Mutating a nanobody against endoribonuclease YbeY

The target was endoribonuclease YbeY from Gammaproteobacteria: MPKTWYVIGSCKKLSRPMINSTTAQSLRSLVRTPRNLMNATIELTNASAASWTPDIQDCRLWINKALQEISSGKNYTISLRFVNKDESSQLNSEYRGKYRATNVLSFPTNFTTEMLAGLDSIPLGDIVICPQIVSEEAELQSKLLKAHWAHLMIHGVLHLSGFDHESDAAAAQMESYEINTLEKLGFPNPYLIG

The starting nanobody, numbered sequentially along its chain, was: QVQLVESGGGLVQAGGSLRLSCAASGFTYILMRMYWYRQAPGKEREWVAAINSILDSTEYADSVKGRFTISRDNAKNTVYLQMNSLKPEDTAVYYCYVYDGPRYWGQGTQVTVSA

Predicted complex (target, then binder):
Amino acid sequence: MPKTWYVIGSCKKLSRPMINSTTAQSLRSLVRTPRNLMNATIELTNASAASWTPDIQDCRLWINKALQEISSGKNYTISLRFVNKDESSQLNSEYRGKYRATNVLSFPTNFTTEMLAGLDSIPLGDIVICPQIVSEEAELQSKLLKAHWAHLMIHGVLHLSGFDHESDAAAAQMESYEINTLEKLGFPNPYLIG
Amino acid sequence: QVQLVESGGGLVQAGGSLRLSCAASGFTYILMRMYWYRQAPGKEREWVAAINSILDSTEYADSVKGRFTISRDNAKNTVYLQMNSLKPEDTAVYYCYVYDGPRYWGQGTQVTVSA
């Protein structure tokens, strides 16, 4: 039985507009989250031939902001890998049965009680992004490349954190976290059609 | 064999309390997120609460905040829902839900709150 299950990022998050219903909650996050501290160690591997990808400082900023919205401030490790279309397609086929490249894949870690008891930093899992697909989607959707990257990376963190979007309620919850996190980073709501 | 089994439902007067349990079996690791949903007659199933045992966080629907408390025992993969100050509109079948790649639903437990 496979121990890794998939939580998939998708550009299809534009299917409906979202209202900013969570702006009041940002004050509570500030009280409970360490100010300006990075909650995650990012292990970045760039195995793509892309001409542009975000630098590690932007990756750290985006990932930590996302975790600050959803966690109690523990320390995490995340493996971040940028891949070409071929590797993305291979992973998507092997783990999701989809025979095409995709924008983001997330691979959460399974923990036993014993493993957690001994950890100073929790290895949350792997996020795999295909820069070529991200660039194509940003162009097709008329989004700034950097904004689309930030959205997909945050989306990947939420998937590593066990969020799903099977029901409209689950999808709305996940999108609300994405919108709030992006707003705090200075990016527009990705679910509004401009 | 993977199973989610809810218990603790029943009939209670408004203002009363109930404690629901959901035991998740067939897993050898901590389930990261476990959820409570509910479905009133003639209505769609709605999310009630969630707990993330790795991130150490809890979340609640607005309609139950301050009245319901979700908790869990990680060693047993068991989640609880303490329901206080119950209202007739809390009457529903309450379902345990787990997303672990596959999606798992329990059979549900009936909660009935009388005036």

Every structure and binding effect described here was a computed prediction, not a measurement.

Trial 1. We began with Ile30Ser in the nanobody's CDR1 and Leu55His in CDR2. Ile30 had paired backbones with target Phe111 and touched Thr112 and Leu116. Leu55 had nestled among target Ile70, Ser71, Tyr76, Leu124 and Ser161, with backbone hydrogen bonds to Ser72. The variant ranked far worse than the starting design, our baseline. No reliable binding pose emerged, probably because polar side chains suited these largely nonpolar surfaces poorly.

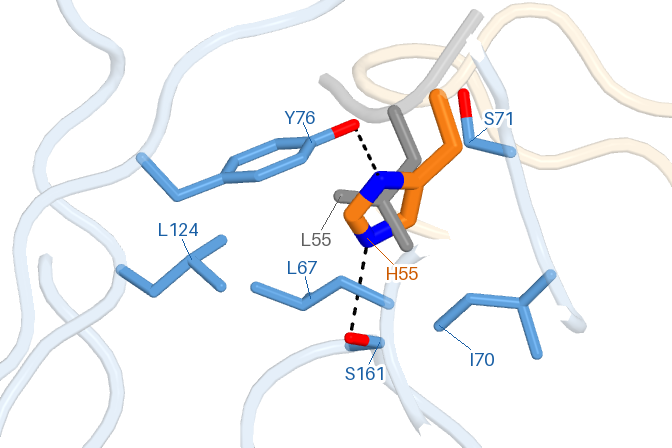
Leu55His is shown near target Ile70, Tyr76 and Leu124, with the old side chain gray, the new one orange and target residues blue. These views use one predicted model apiece and draw its polar contacts as dashes; a bond that most other predictions lack is treated as absent in the text.

Trial 2. Next came Pro102Arg and Arg103Ser in CDR3. Pro102 had made no lasting contact, while Arg103 had formed a salt bridge with target Glu166. This pair outperformed the baseline in silico and was carried forward. Arg102 made no lasting contact either, and Ser103 only grazed Glu166. The salt bridge was apparently dispensable, but the contacts did not explain the gain.

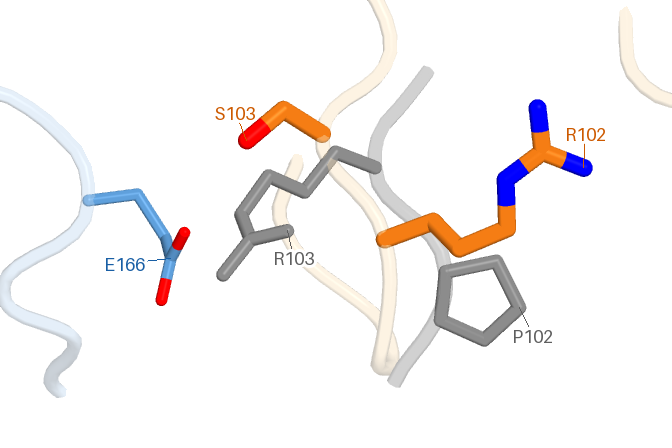
Arg103Ser and Pro102Arg are shown with target Glu166.

Trial 3. Met32Thr in CDR1 was paired with Ile54Arg in CDR2. Met32 had rested on target Leu160, Ser161 and Gly162. Ile54 had lain against target Phe111, Leu116 and Ile122, its backbone hydrogen-bonded to Lys74. Predicted binding was far weaker, and the complex could not be modeled with confidence. Threonine may have lacked methionine's reach, and arginine would have brought a charge to a hydrophobic patch.

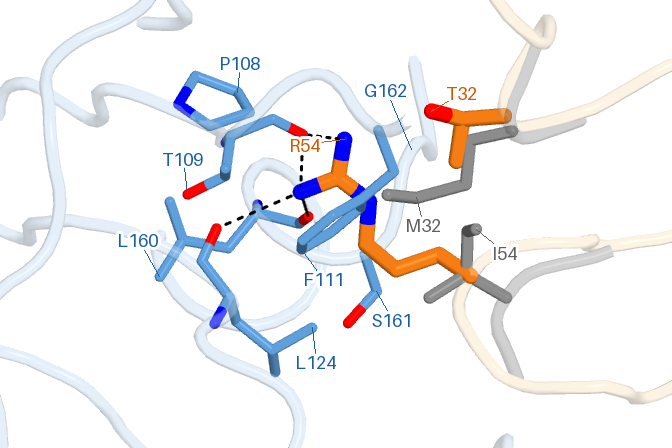
Ile54Arg and Met32Thr are shown with target Phe111, Leu124, Leu160 and Ser161.

Trial 4. Here the mutations were Asp56Gly in CDR2 and Asp100Ser in CDR3. Asp56 had formed a salt bridge with target Lys74, whereas Asp100 had no regular partner. By the model, the variant was far less likely to bind. Its placement was uncertain. Glycine removed the charge pairing and may have loosened the loop beside Leu55, though an indirect effect of Ser100 remained possible.

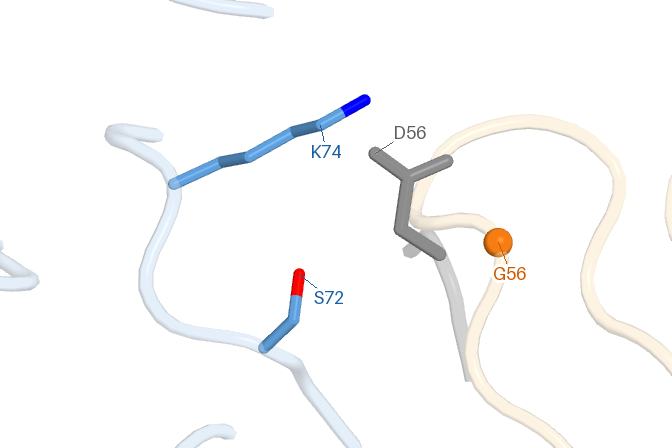
Asp56Gly is overlaid on the baseline pose near target Ser72 and Lys74.

Trial 5. Two tyrosines changed, through Tyr29Asp in CDR1 and Tyr97Trp in CDR3. Tyr29 had leaned on target Asn110, and Tyr97 had hydrogen-bonded to target Asp164. Predicted affinity came out far lower. Asp29 still touched Asn110, while Trp97 lay against target Glu166, Ser167 and Ala170 without the bond to Asp164. The extra packing may have been a poor trade for a hydroxyl suited to this acidic loop, and losing the ring at position 29 could also have hurt.

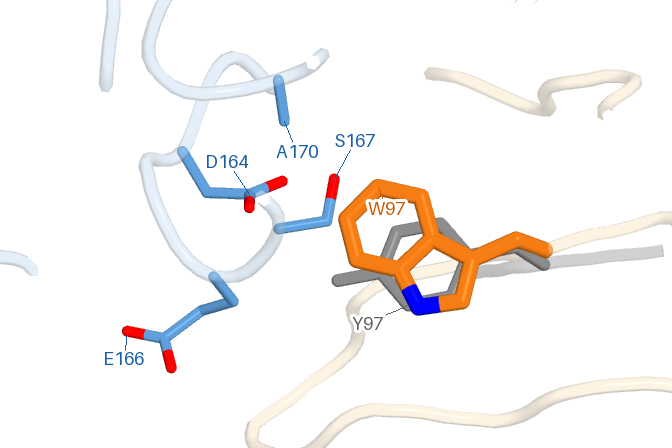
Tyr97Trp is shown with target Asp164, Glu166, Ser167 and Ala170.

Trial 6. Met32Arg was combined with Ser53Gly in CDR2. Met32 had covered target Leu160, Ser161 and Gly162, at the end of a helix, and Ser53 had made no consistent contact. The design underperformed by a wide margin in silico, with no trustworthy pose. Like threonine before it, arginine may have been too polar for methionine's place, while glycine could have made CDR2 too flexible.

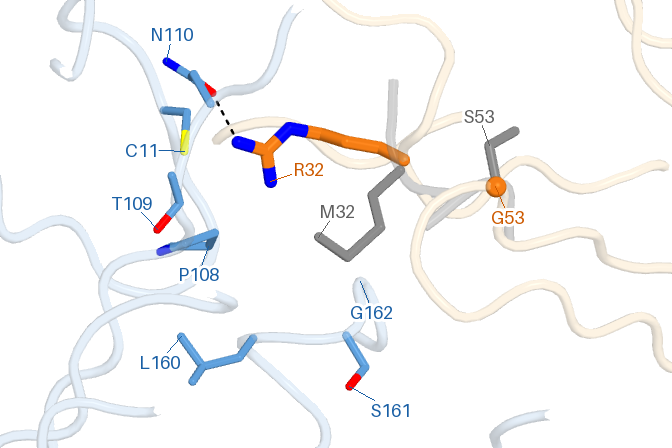
Met32Arg and Ser53Gly are shown with target Asn110, Leu160, Ser161 and Gly162.

Trial 7. We turned to Tyr29Trp and Asp56Pro. Tyr29 had sat against target Asn110, and Asp56 had paired its charge with target Lys74. The result ranked far worse, and the model found no convincing arrangement. Proline, like glycine, gave up the acidic side chain, and it may also have distorted CDR2. Tryptophan might have fitted poorly at position 29, but the two effects could not be separated.

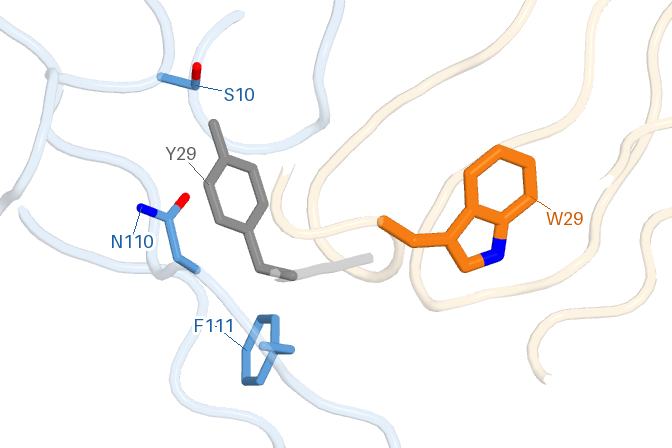
Tyr29Trp is overlaid on the baseline pose beside target Ser10, Asn110 and Phe111.

Trial 8. This trial joined Arg33Val in CDR1 to Leu55Tyr. Arg33 had stretched over target Gly162 and Phe163, and Leu55 had occupied the pocket lined by target Ile70, Tyr76 and Leu124. Binding was predicted to be much weaker. The pose was unresolved. Valine was probably too short to stand in for arginine, and tyrosine's ring, like histidine's, may have been the wrong shape for the pocket.

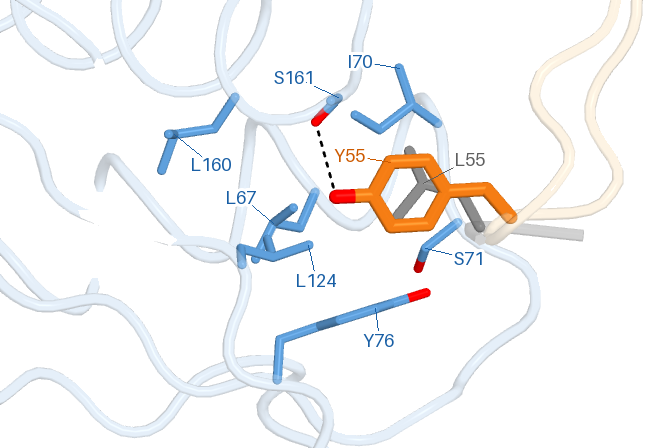
Leu55Tyr is shown among target Ile70, Tyr76, Leu124 and Leu160.

Trial 9. Ile54Pro and Glu59Asp both lay in CDR2. Ile54 had contacted the target's hydrophobic Phe111, Leu116 and Ile122, and Glu59 had hydrogen-bonded to Gln173 and Tyr177 on a target helix. The model judged this variant far less likely to bind and could not place it reliably. Proline may have bent the loop and covered less of the patch. Aspartate kept the charge but, being a carbon shorter, perhaps fell short of the helix.

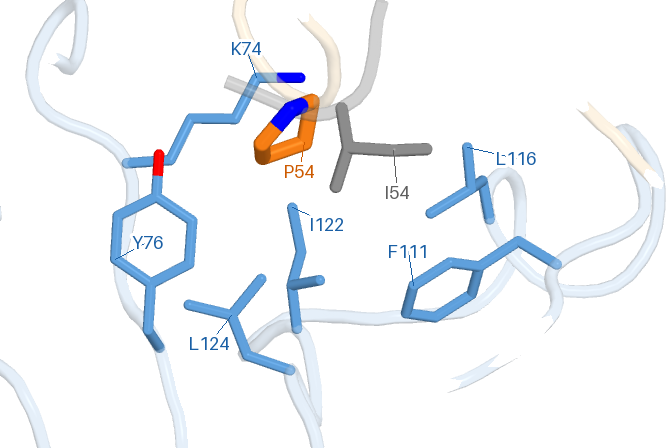
Ile54Pro is overlaid on the baseline pose with target Lys74, Phe111, Leu116 and Ile122.

Trial 10. Tyr29His came together with Asn52Tyr in CDR2. Tyr29 had touched target Asn110, while Asn52 had hydrogen-bonded to the backbone of target Ser161. Predicted affinity was much lower, and no dependable complex formed. A small amide suits a close approach to a backbone, so tyrosine may have crowded that spot. The part played by the smaller, more polar His29 was unclear.

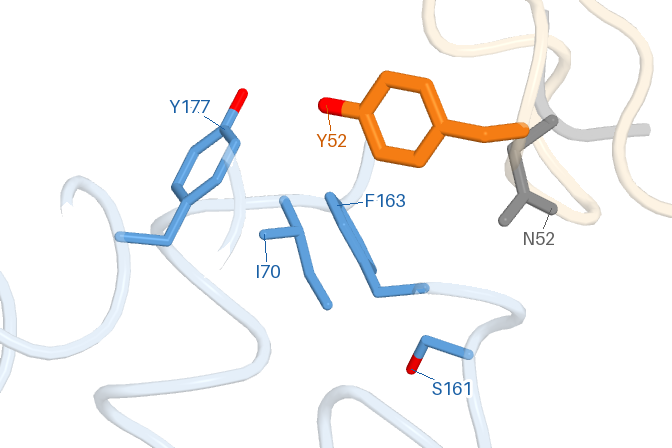
Asn52Tyr is overlaid on the baseline pose near target Ile70, Ser161, Phe163 and Tyr177.

Trial 11. Tyr29Phe removed a hydroxyl, and Glu59Gln removed a charge. The original residues had met target Asn110 and the target's Gln173 and Tyr177, respectively. In silico, the pair greatly underperformed the baseline. Again the pose was uncertain. Taken with the aspartate variant, this suggested that position 59 might need both length and a carboxylate, a good hydrogen-bond acceptor, although the tyrosine's hydroxyl may have mattered too.

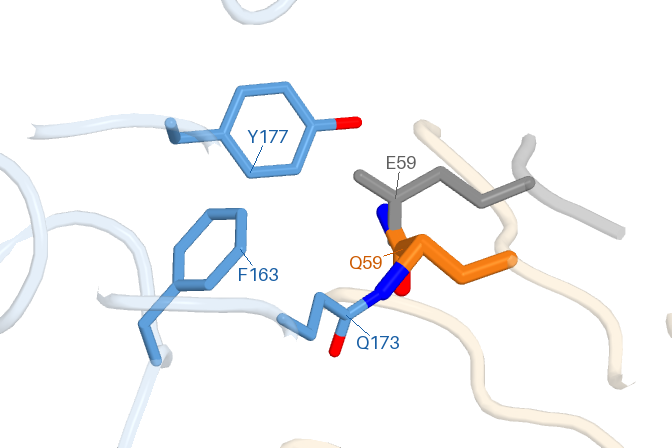
Glu59Gln is shown with target Phe163, Gln173 and Tyr177.

Trial 12. Then came Thr28His in CDR1 with Ile54Trp. Thr28 had no persistent contact, and Ile54 had fitted against target Phe111, Leu116 and Ile122. This design ranked far worse and yielded no credible pose. Tryptophan was hydrophobic but probably too bulky. Together with arginine and proline, it suggested that the patch required a particular shape, though each had come with a second mutation.

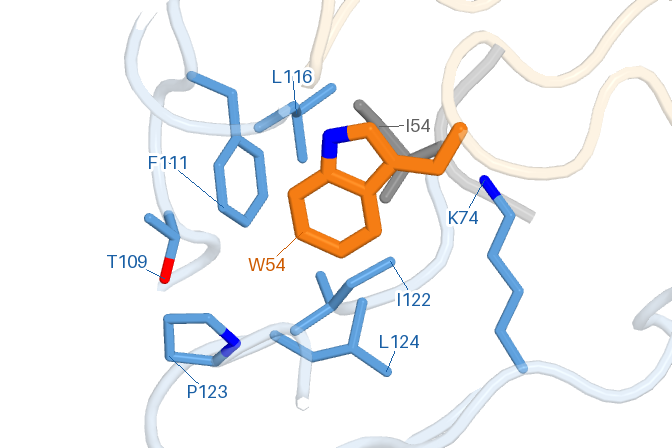
Ile54Trp is overlaid on the baseline pose among target Phe111, Leu116, Ile122 and Leu124.

Trial 13. Ile30Leu and Leu55Ile each exchanged a side chain for its isomer. Ile30 had contacted target Phe111, Thr112 and Leu116, while Leu55 had filled its pocket and bonded to target Ser72. Predicted binding proved far weaker. The pose shifted, and Leu30 kept only the backbone bond to Phe111. Ile55 touched just Ile70 and Tyr76 and lost the bonds to Ser72. Moving a branch point had apparently been enough to spoil the fit at one or both sites.

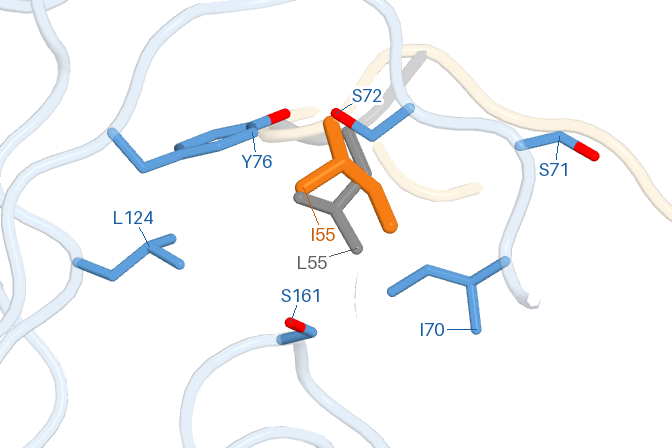
Leu55Ile is shown with target Ile70, Ser72, Tyr76 and Leu124.

Trial 14. Leu31Pro and Tyr35Asn both changed CDR1. Leu31 had made no lasting contact, and Tyr35 had only brushed target Gly162, Phe163, Asp164 and Gln173. Predicted affinity was higher, and this variant became the baseline. Neither new residue steadily touched the target, but other contacts rearranged. Nanobody Tyr29 gained target Phe111 and Thr112, and nanobody Tyr97 now packed against target Asp164. Meanwhile Ile30 lost target Leu116, and Glu59 lost its bond to target Gln173. Proline may have stiffened CDR1, or the smaller asparagine may have let its neighbors settle.

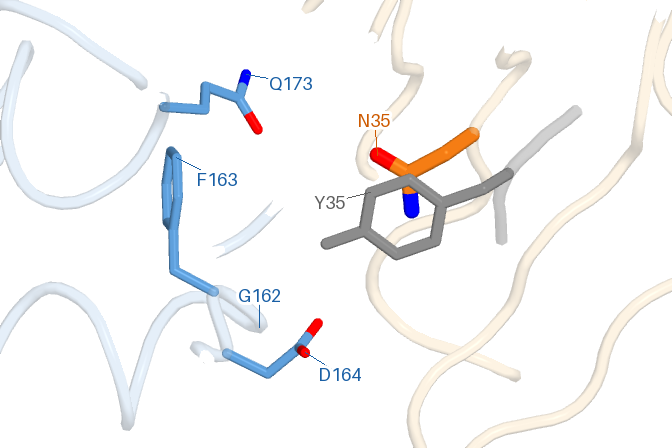
Tyr35Asn is shown with target Gly162, Phe163, Asp164 and Gln173.

Trial 15. On this baseline we examined Arg33Tyr with Asp56Pro. Arg33 had lain over target Gly162 and Phe163 and now also hydrogen-bonded to Gln173. Asp56 had touched target Lys74, with a backbone bond to Ser72. The variant was far less likely to bind, by the model, and had no well-defined pose. A rigid ring probably could not follow arginine's path, and proline may again have disturbed CDR2.

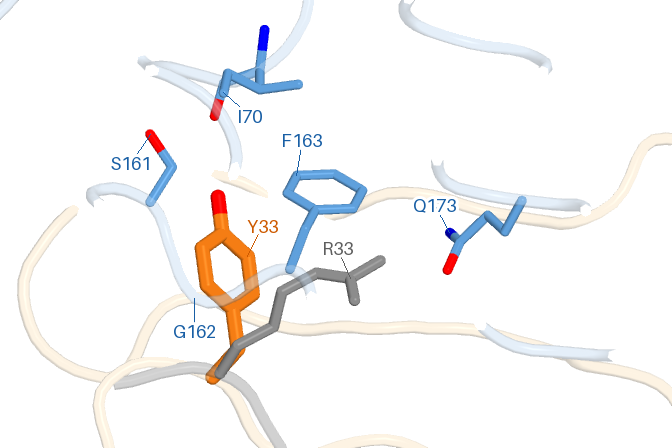
Arg33Tyr is overlaid on the baseline pose near target Gly162, Phe163 and Gln173.

Trial 16. Arg33Val was paired with Ser103Ala. Arg33 had spanned target Gly162, Phe163 and Gln173, whereas Ser103 had just skimmed target Glu166. The pair ranked far worse. Val33 reached only Gly162, and Ala103 made no regular contact. Elsewhere, nanobody Tyr37, Ser57 and Tyr97 lost their contact with target Ala169, contact with Ser71 and bond to Asp164, respectively. Since Ser103 had done so little, the loss of arginine's reach and polar tip seemed the likelier cause.

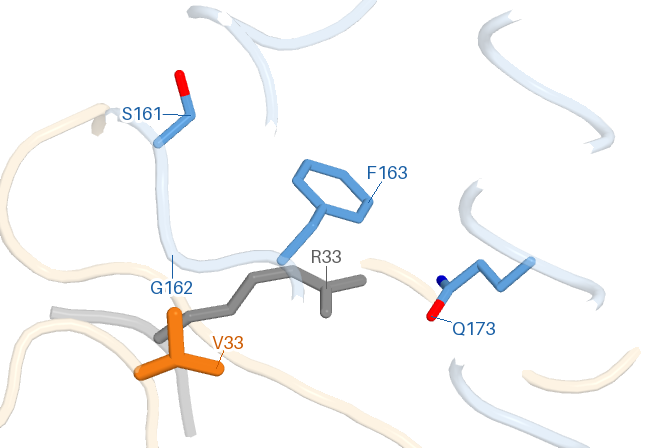
Arg33Val is shown with target Ser161, Gly162, Phe163 and Gln173.

Trial 17. Tyr29Leu and Ile54Val each made a side chain smaller. Tyr29 had covered target Asn110, Phe111 and Thr112, and Ile54 had touched target Phe111 and Leu116. The variant underperformed the baseline in silico. Leu29 no longer reached Thr112, and Val54 no longer reached Leu116. Nanobody Ile30 also lost its packing against target Phe111, although Tyr97 picked up target Ala170. Thinner coverage around Phe111 was the likely cost.

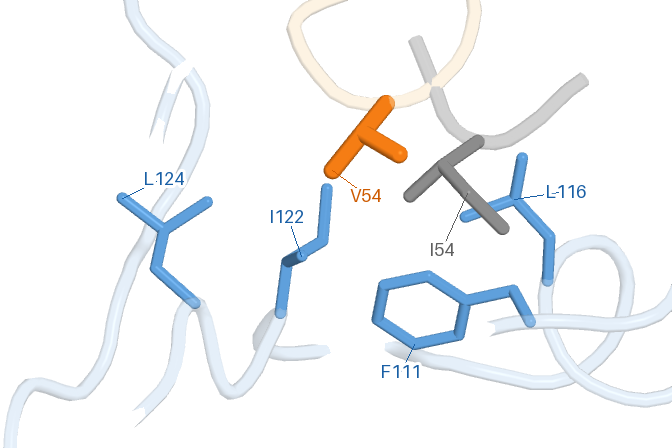
Ile54Val is shown with target Phe111, Leu116, Ile122 and Leu124.

The best design came from trial 14 and carried Leu31Pro, Tyr35Asn, Pro102Arg and Arg103Ser. It ranked far better than the start, with a confidently predicted interface, and its sequence was: QVQLVESGGGLVQAGGSLRLSCAASGFTYIPMRMNWYRQAPGKEREWVAAINSILDSTEYADSVKGRFTISRDNAKNTVYLQMNSLKPEDTAVYYCYVYDGRSYWGQGTQVTVSA

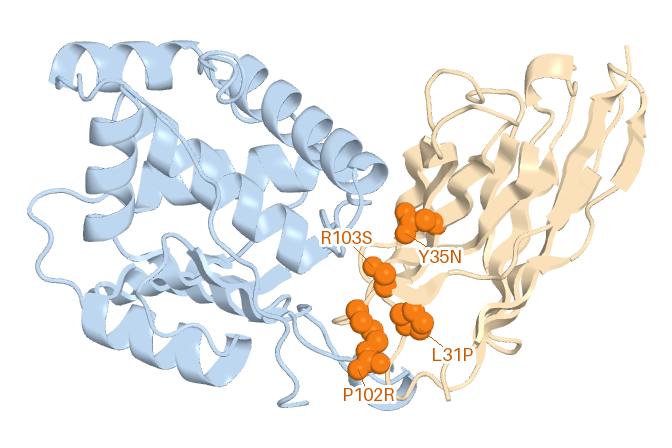
The final complex is shown with the target pale blue, the nanobody pale orange and the side chains that differ from the start as orange spheres.

So what did this target want? Mutations always came in pairs, so each preference was an inference. The predictions favored precisely shaped aliphatic side chains on the nonpolar surfaces: nanobody Leu55 in the pocket of target Ile70, Tyr76 and Leu124, Ile54 against Phe111 and Leu116, and Met32 over Leu160 to Gly162. They also favored nanobody Tyr29 and Ile30 along the target loop from Asn110 to Thr112.

Among polar contacts, they favored a long Arg33 reaching target Gln173, a small Asn52 at the backbone of target Ser161, Asp56 beside target Lys74, a full-length Glu59 bonded to target Tyr177, and Tyr97 bonded to target Asp164.

The predictions argued against charge, extra bulk, shortening or even altered branching at the hydrophobic positions, and against glycine or proline in CDR2. The gains had come from positions that touched the target lightly or not at all, along with one expendable salt bridge, so the model favored preserving the core side chains and varying those around them.